Interviewer: What stands out at this site on the group-specific protein from an unclassified Acutalibacter?

Designer: A glycine midway along a helix, leaving bare backbone among larger side chains. All structures and binding outcomes here are computed, with no affinity measurements behind them.

Interviewer: The target sequence is: MTFYIGSCLGNRETVSWFARRLREQGWEQTYDWTRIPPEAVTPEHLKEIARLEERAIREADVVVILLPGGRGTHVELGMALALGKRVYLCAAGAEAFAPESAVGFYHLPGVVRLTGTDEENLSHILPEERG

The starting minibinder is: MTFAEFVEELKEEGAGPEEIAARVAYELFSLYRRGLLSDELTERAIDLYAKAFYDEDASGGEEYEEEFEELWAEVRAAS

Predicted starting complex, target first:
Amino acid sequence: MTFYIGSCLGNRETVSWFARRLREQGWEQTYDWTRIPPEAVTPEHLKEIARLEERAIREADVVVILLPGGRGTHVELGMALALGKRVYLCAAGAEAFAPESAVGFYHLPGVVRLTGTDEENLSHILPEERG
Amino acid sequence: MTFAEFVEELKEEGAGPEEIAARVAYELFSLYRRGLLSDELTERAIDLYAKAFYDEDASGGEEYEEEFEELWAEVRAAS
């Protein structure tokens, strides 16, 4: 299994935790953007990051999106869905998916919405993709 | 439909910046998946949305509207 995790920079610790746990199960991460120092994010560097992320999403079997996320995270969501990837969308609570709060794409049939703890969400992803 | 019209329709439906970013990417890469977007246009799309949506200082892509119009027109002409 290959995977890519998309989120905002503020979620680096949670992203790293998920990635480590998936790698411990033998999954391969297609790109680890958390290794980029925040001060290295410039317009020129953003282009290279975007190219690496596009390739990483294209090569991934599974895309995990950890909310909250900004515009860049939502570019990744749109791209993953357009490319037909299995998408797990994780939020802290169900209110993120309420009609008044949600991005319309959250409710597409290709999106699995998860509102548990990080451990619960990880456990749900792992059994679902092993089959 | 132009890029400005596409974005305006989304705004009229209540979409915020995150939903607009997702919808623009989805539209472009749906064409790519169907084989309707050349590698050159795909590279231009990636570069453009990196500038418009990944940059914290960008105002939701408004300062790149002309570049999006050019890309959008070429993409739609190819489809």
């Amino acid at each position: 299994m290959t995977f890519y995790i998309g989120s905002c920079l503020g979620n680096r610790e949670t992203v790293s935790w998920f990635a480590r746990r998936l790698r411990e199960q033998g999954w391969e991460q297609t790109y680890d953007w958390t290794r980029i120092p925040p001060e290295a994010v410039t317009p020129e560097h953003l282009k290279e990051i975007a190219r690496l992320e596009e390739r990483a999403i294209r090569e991934a079997d599974v895309v995990v999106i950890l909310l909250p996320g900004g515009r860049g995270t939502h570019v990744e969501l749109g791209m993953a869905l357009a490319l037909g990837k299995r998408v797990y969308l994780c939020a802290a609570g169900a209110e993120a998916f309420a009609p008044e709060s949600a991005v319309g794409f959250y409710h597409l049939p290709g999106v699995v919405r998860l509102t548990g703890t990080d451990e619960e969400n990880l456990s749900h992803i792992l059994p679902e993709e092993r089959g | 439909m132009t890029f400005a019209e596409f974005v305006e329709e989304l705004k009229e439906e209540g979409a915020g910046p995150e939903e607009i970013a997702a919808r623009v990417a989805y539209e472009l890469f749906s064409l790519y998946r169907r084989g309707l977007l050349s590698d050159e246009l795909t590279e231009r799309a990636i570069d453009l949305y990196a500038k418009a949506f990944y940059d914290e200082d960008a105002s939701g892509g408004e300062e790149y509207e002309e570049e999006f119009e050019e890309l959008w027109a070429e993409v739609r002409a190819a489809s």

Binder A21 touches target R71, while binder D55 touches L46 and bonds to R71 through backbone. Do A21V and D55L make it stick better?

Designer: No, predicted binding is worse. V21 adds target H74 and V75, but L55 loses the hydrogen bond. Either change could be responsible.

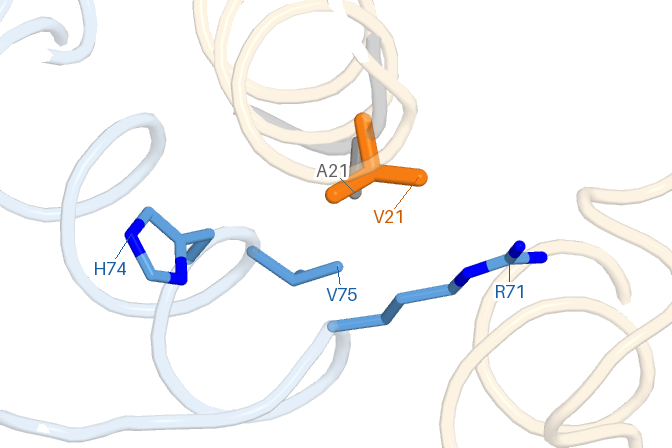
A21V beside R71, H74 and V75, with the old side chain gray, the new one orange and target residues blue. In every panel, a dashed line is a polar contact in that particular model; only those that persist from model to model count as bonds in the text.

Interviewer: E18 lies against target G70 and H74. Does E18Q increase binding, decrease it or leave it unchanged?

Designer: Essentially unchanged, as modelled. Q18 retains only H74, so the charge and the G70 contact seem dispensable.

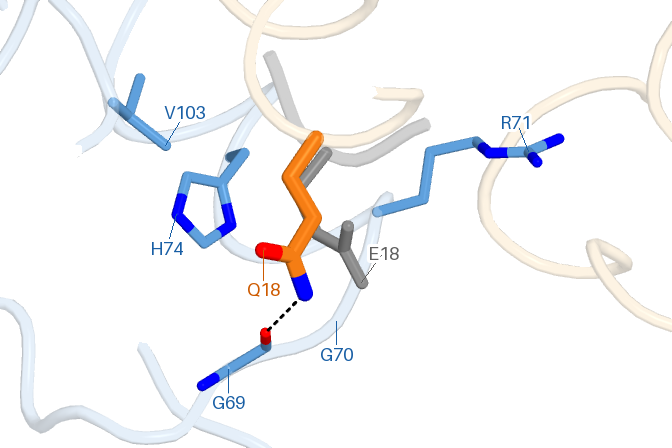
E18Q with target G70, H74 and V103.

Interviewer: Y26 covers that target glycine, G78, along with L81, A82 and F105. Would you expect Y26A to help?

Designer: No, it should hinder engagement. Alanine keeps G78 and F105 but cannot reach L81 or A82, probably leaving hydrophobic surface uncovered.

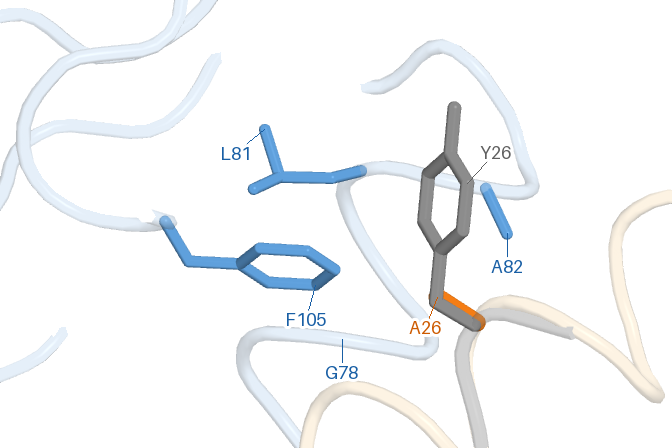
Y26A with target G78, L81, A82 and F105.

Interviewer: Loop residue S59 grazes target R71. Keep S59T or drop it?

Designer: Either way; predicted binding hardly shifts. Threonine is just as peripheral, and the baseline keeps serine.

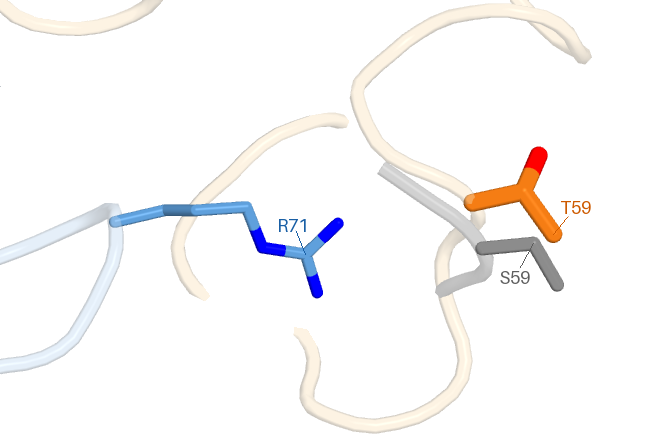
S59T near target R71.

Interviewer: A22 meets target H74 and F105, and binder A50 meets L46 and K47. What do A22Y and A50K do to affinity?

Designer: Predicted affinity falls sharply, and no reliable bound arrangement emerges. Tyrosine may crowd the interface, or lysine may repel target K47; I can't separate them.

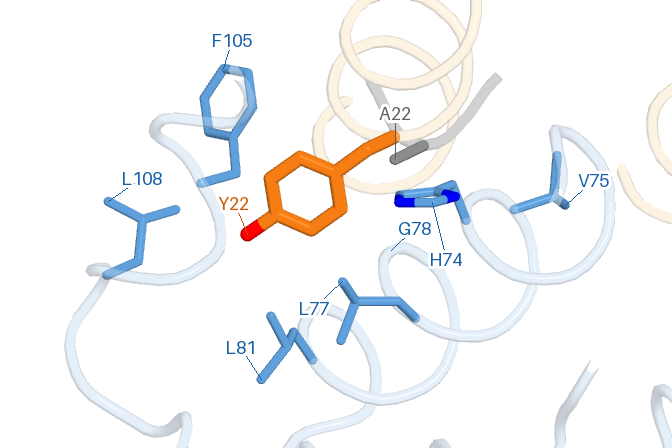
A22Y with target H74, G78 and F105.

Interviewer: S30 just brushes target A82. Would S30L outcompete the baseline?

Designer: Plausibly not; they look evenly matched. Leucine rests against A82, but binder A25 loses target G78, perhaps offsetting that. We still have the starting design.

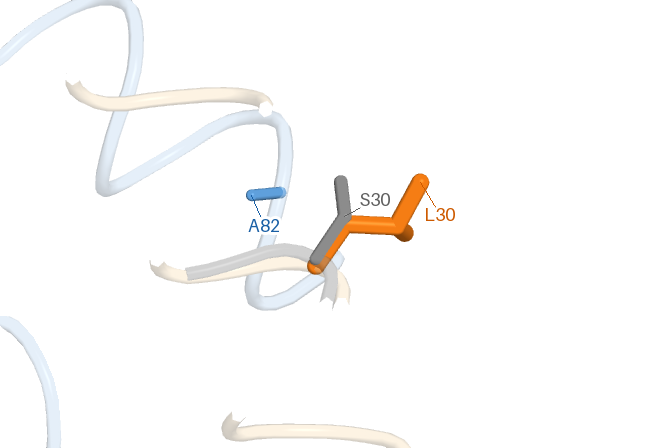
S30L beside target A82.

Interviewer: A21 touches target R71. Y54 contacts target L46, A50, G72 and V75 and hydrogen-bonds to E53. Do A21Y and Y54Q improve the grip?

Designer: No, modelled binding weakens. Y21 adds V75, but Q54 retains only L46. I suspect the missing ring at 54, though neither change appears alone.

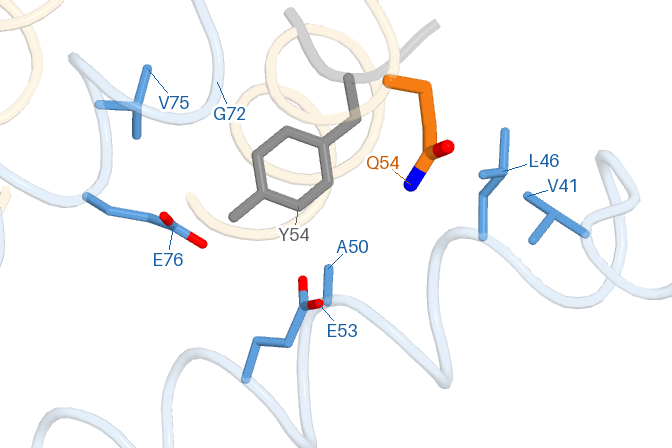
Y54Q with target L46, A50, E53, G72 and V75.

Interviewer: A25 nestles against target V75 and G78. How would you classify A25L?

Designer: Predicted binding is greatly decreased, with no convincing placement for the binder. Alanine opposite glycine lets helices approach closely, and leucine probably wedges them apart.

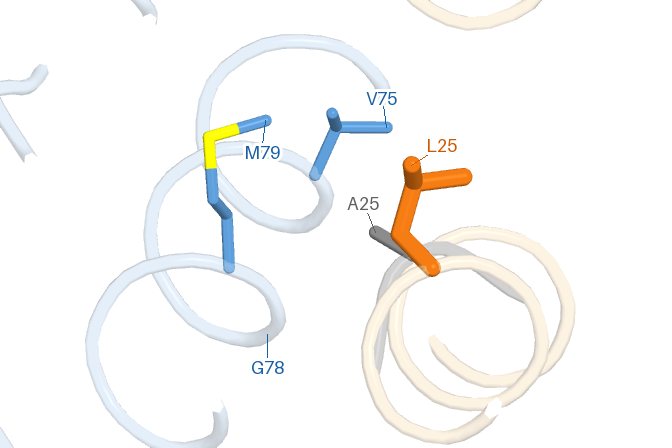
A25L with target V75, G78 and M79.

Interviewer: A22 faces target H74 and F105, and A25 faces V75 and G78. Should A22R with A25F help?

Designer: No, it should hinder engagement severely; the complex cannot be modelled with confidence. That fits crowding at 25, although arginine may contribute.

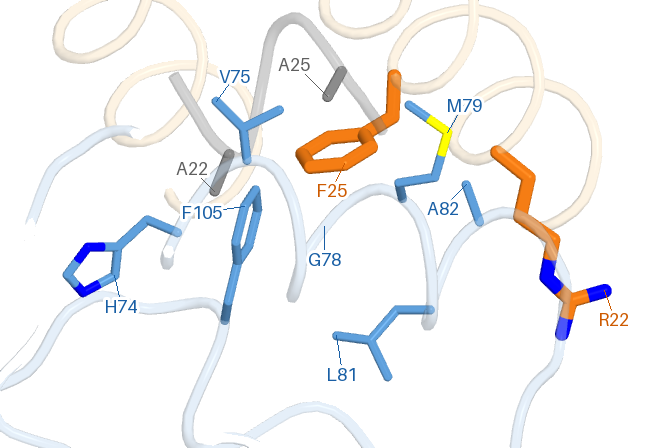
A25F and A22R with target H74, V75, G78 and F105.

Interviewer: F29 touches target E54 and M79, and binder Y54 spans L46, A50, E53, G72 and V75. Keep F29I with Y54A?

Designer: Drop it; predicted binding suffers. I29 trades E54 for A82 and L83, while A54 holds only L46. Both mutants lacking Y54 lose, suggesting it matters, but each carries another change.

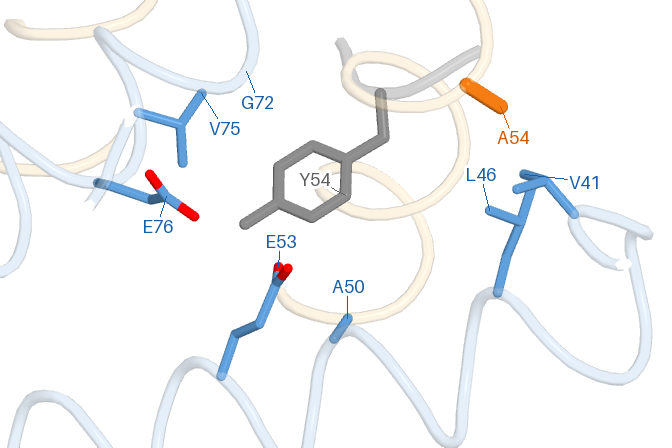
Y54A with target L46, A50, E53 and V75.

Interviewer: Y49 leans on target V75. How does affinity respond to Y49F?

Designer: Predicted affinity rises, making this the baseline. F49 keeps V75 and adds M79. Without its hydroxyl, the ring likely settles more comfortably against these nonpolar side chains.

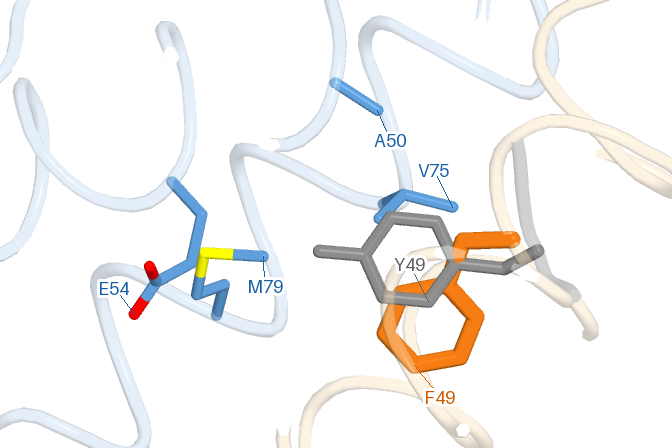
Y49F with target V75 and M79.

Interviewer: A22 contacts target H74 and F105, and D47 touches K47 and pairs with R51. Would A22S with D47F beat the baseline?

Designer: Plausibly not; the prediction is about even, so neither is kept. Serine stays small and hydrogen-bonds to the H74 backbone. F47 touches L46 and K47 but gives up the salt bridge. The effects might cancel.

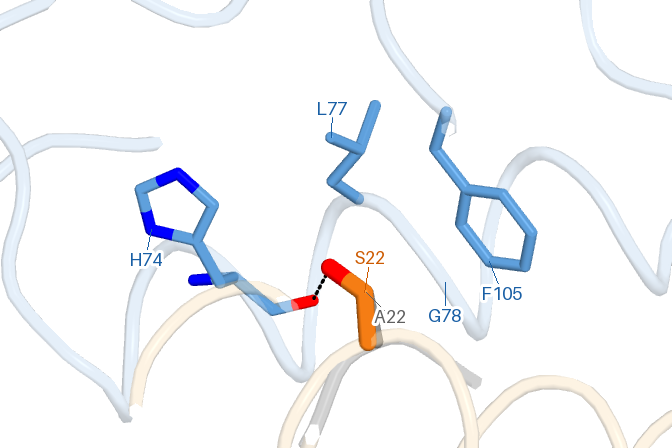
A22S with target H74, G78 and F105.

Interviewer: R23 rests on target F105. Does R23Y make the binder stick better?

Designer: No, predicted binding stays roughly level. Tyrosine adds a hydrogen bond to the F105 backbone, but binder F49 loses target M79, possibly erasing any gain. Arginine stays.

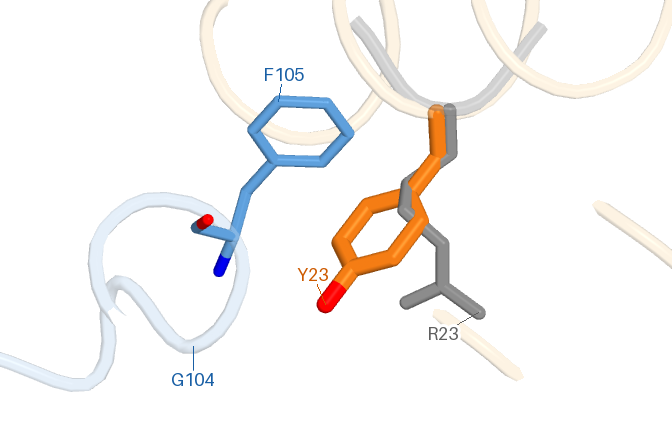
R23Y near target G104 and F105.

Interviewer: A4, in the binder's first helix, has no lasting target contact. Is binding with A4E increased, decreased or unchanged?

Designer: Increased, by prediction, and it joins the baseline. E4 makes no lasting contact either. Binder R33 gains a hydrogen bond to the target's A82 backbone, but losing mutants can have that too, so the contacts don't explain this.

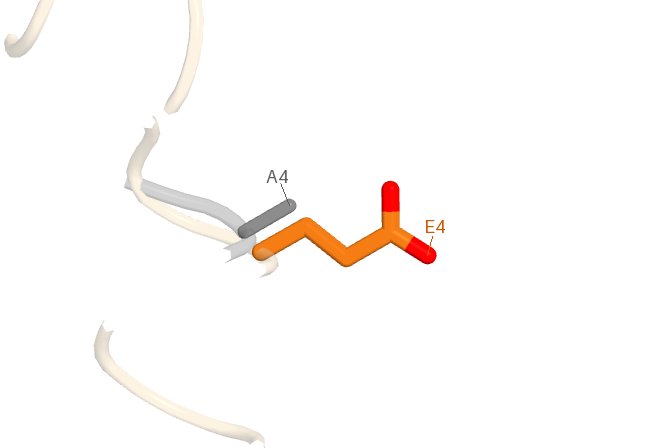
A4E, with no target residue close enough to draw.

Interviewer: I46 sits against target A50, R51 and E54. Would you expect I46Y to help?

Designer: No, it should hinder engagement. Tyrosine leaves R51, reaches V75 and M79 and hydrogen-bonds to E53. But binder F29 loses E54, F49 loses M79, and F53 loses a backbone bond to G72. The ring seems to displace its neighbors.

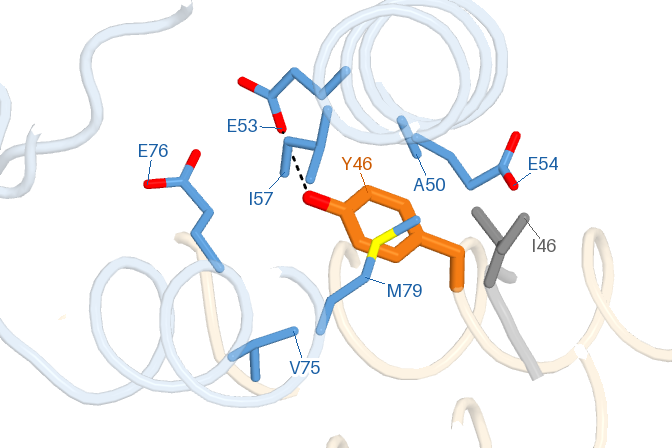
I46Y with target A50, E53, E54, V75 and M79.

Interviewer: Y26 covers target G78, L81, A82 and F105, and binder A50 touches L46. Keep or drop Y26F with A50F?

Designer: Drop it; predicted binding suffers badly. F26 preserves those contacts. F50 adds target A50, while binder Y54 loses both that residue and G72. Crowding at 50 looks likelier than the missing hydroxyl, though neither is isolated.

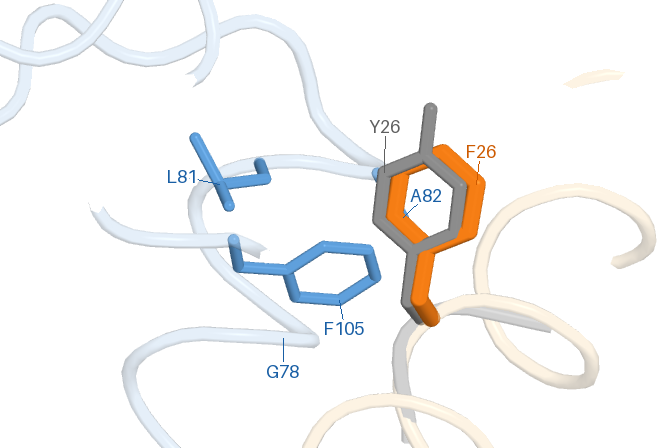
Y26F with target G78, L81, A82 and F105.

Interviewer: Neither E13 in the first helix nor G61 in the fourth regularly meets the target. What happens with E13R and G61P?

Designer: Predicted affinity rises, and both enter the baseline. Neither new residue makes stable contact. Binder T42 gains target E54 and binder Y54 bonds to E53, while other contacts go. Proline might stiffen the binder, but the cause is unclear.

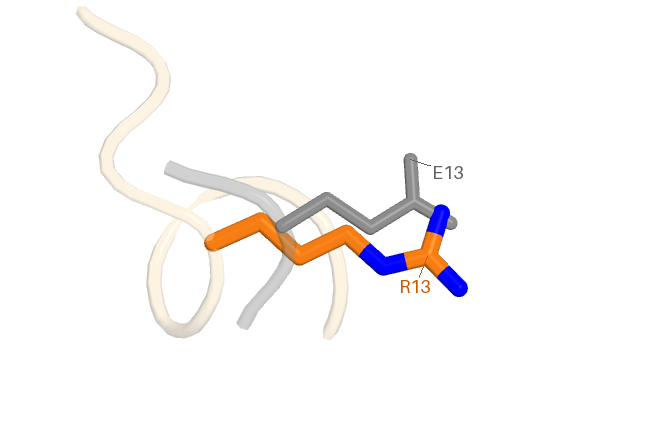
E13R, with no target residue near enough to show.

Interviewer: R23 and Y26 both touch target F105, and Y26 also covers G78, L81 and A82. Would R23K with Y26E outcompete the baseline?

Designer: No, it would plausibly lose by a wide margin. Neither new residue holds on to the target. Glutamate suits that nonpolar patch poorly, consistent with the Y26A result, although lysine may share the blame.

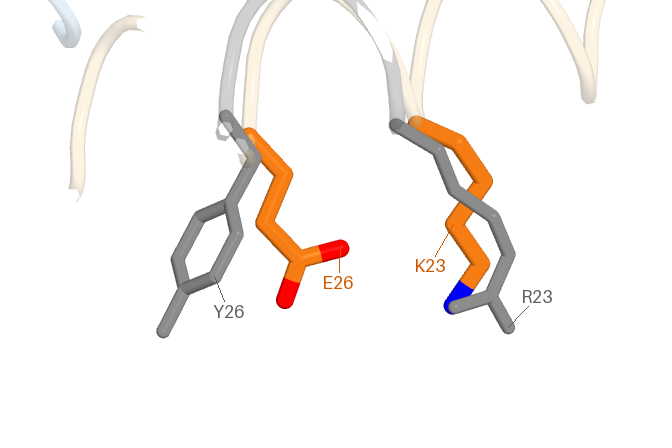
Y26E and R23K, with the old binder laid onto the new pose and no target residue close enough to draw.

Interviewer: Which design comes out best?

Designer: The one carrying A4E, E13R, Y49F and G61P, predicted to bind far better than the start, with a confidently modelled interface. Its sequence is: MTFEEFVEELKERGAGPEEIAARVAYELFSLYRRGLLSDELTERAIDLFAKAFYDEDASGPEEYEEEFEELWAEVRAAS

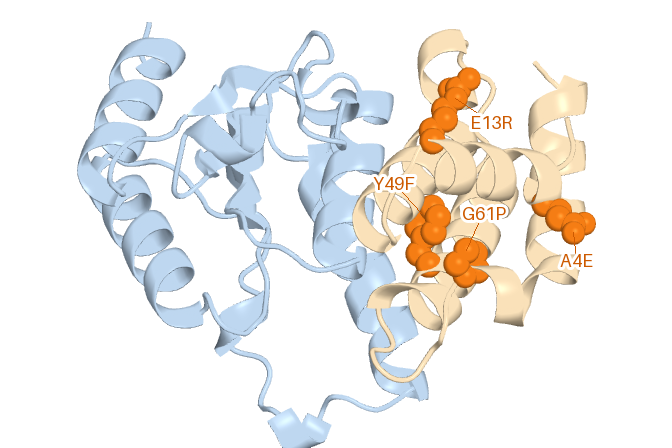
The final complex, with the target pale blue, the binder pale orange and the changed side chains as orange spheres.

Interviewer: So what does this target want?

Designer: The predictions favor close nonpolar packing by the binder's second and third helices. Keep alanine at 25 opposite target G78, a large ring at 26 over L81, A82 and F105, and phenylalanine at 49 against V75 and M79. Isoleucine fares better than tyrosine at 46.

Less certainly, because the changes come in pairs, they favor small residues at binder 22 and 50, and tyrosine at 54 bonding to target E53. Binder 18, 23, 30 and 59 tolerate the single changes tried, and positions away from the interface can matter too. Avoid bulk where the helices meet closely, and avoid shrinking or charging the residue at 26.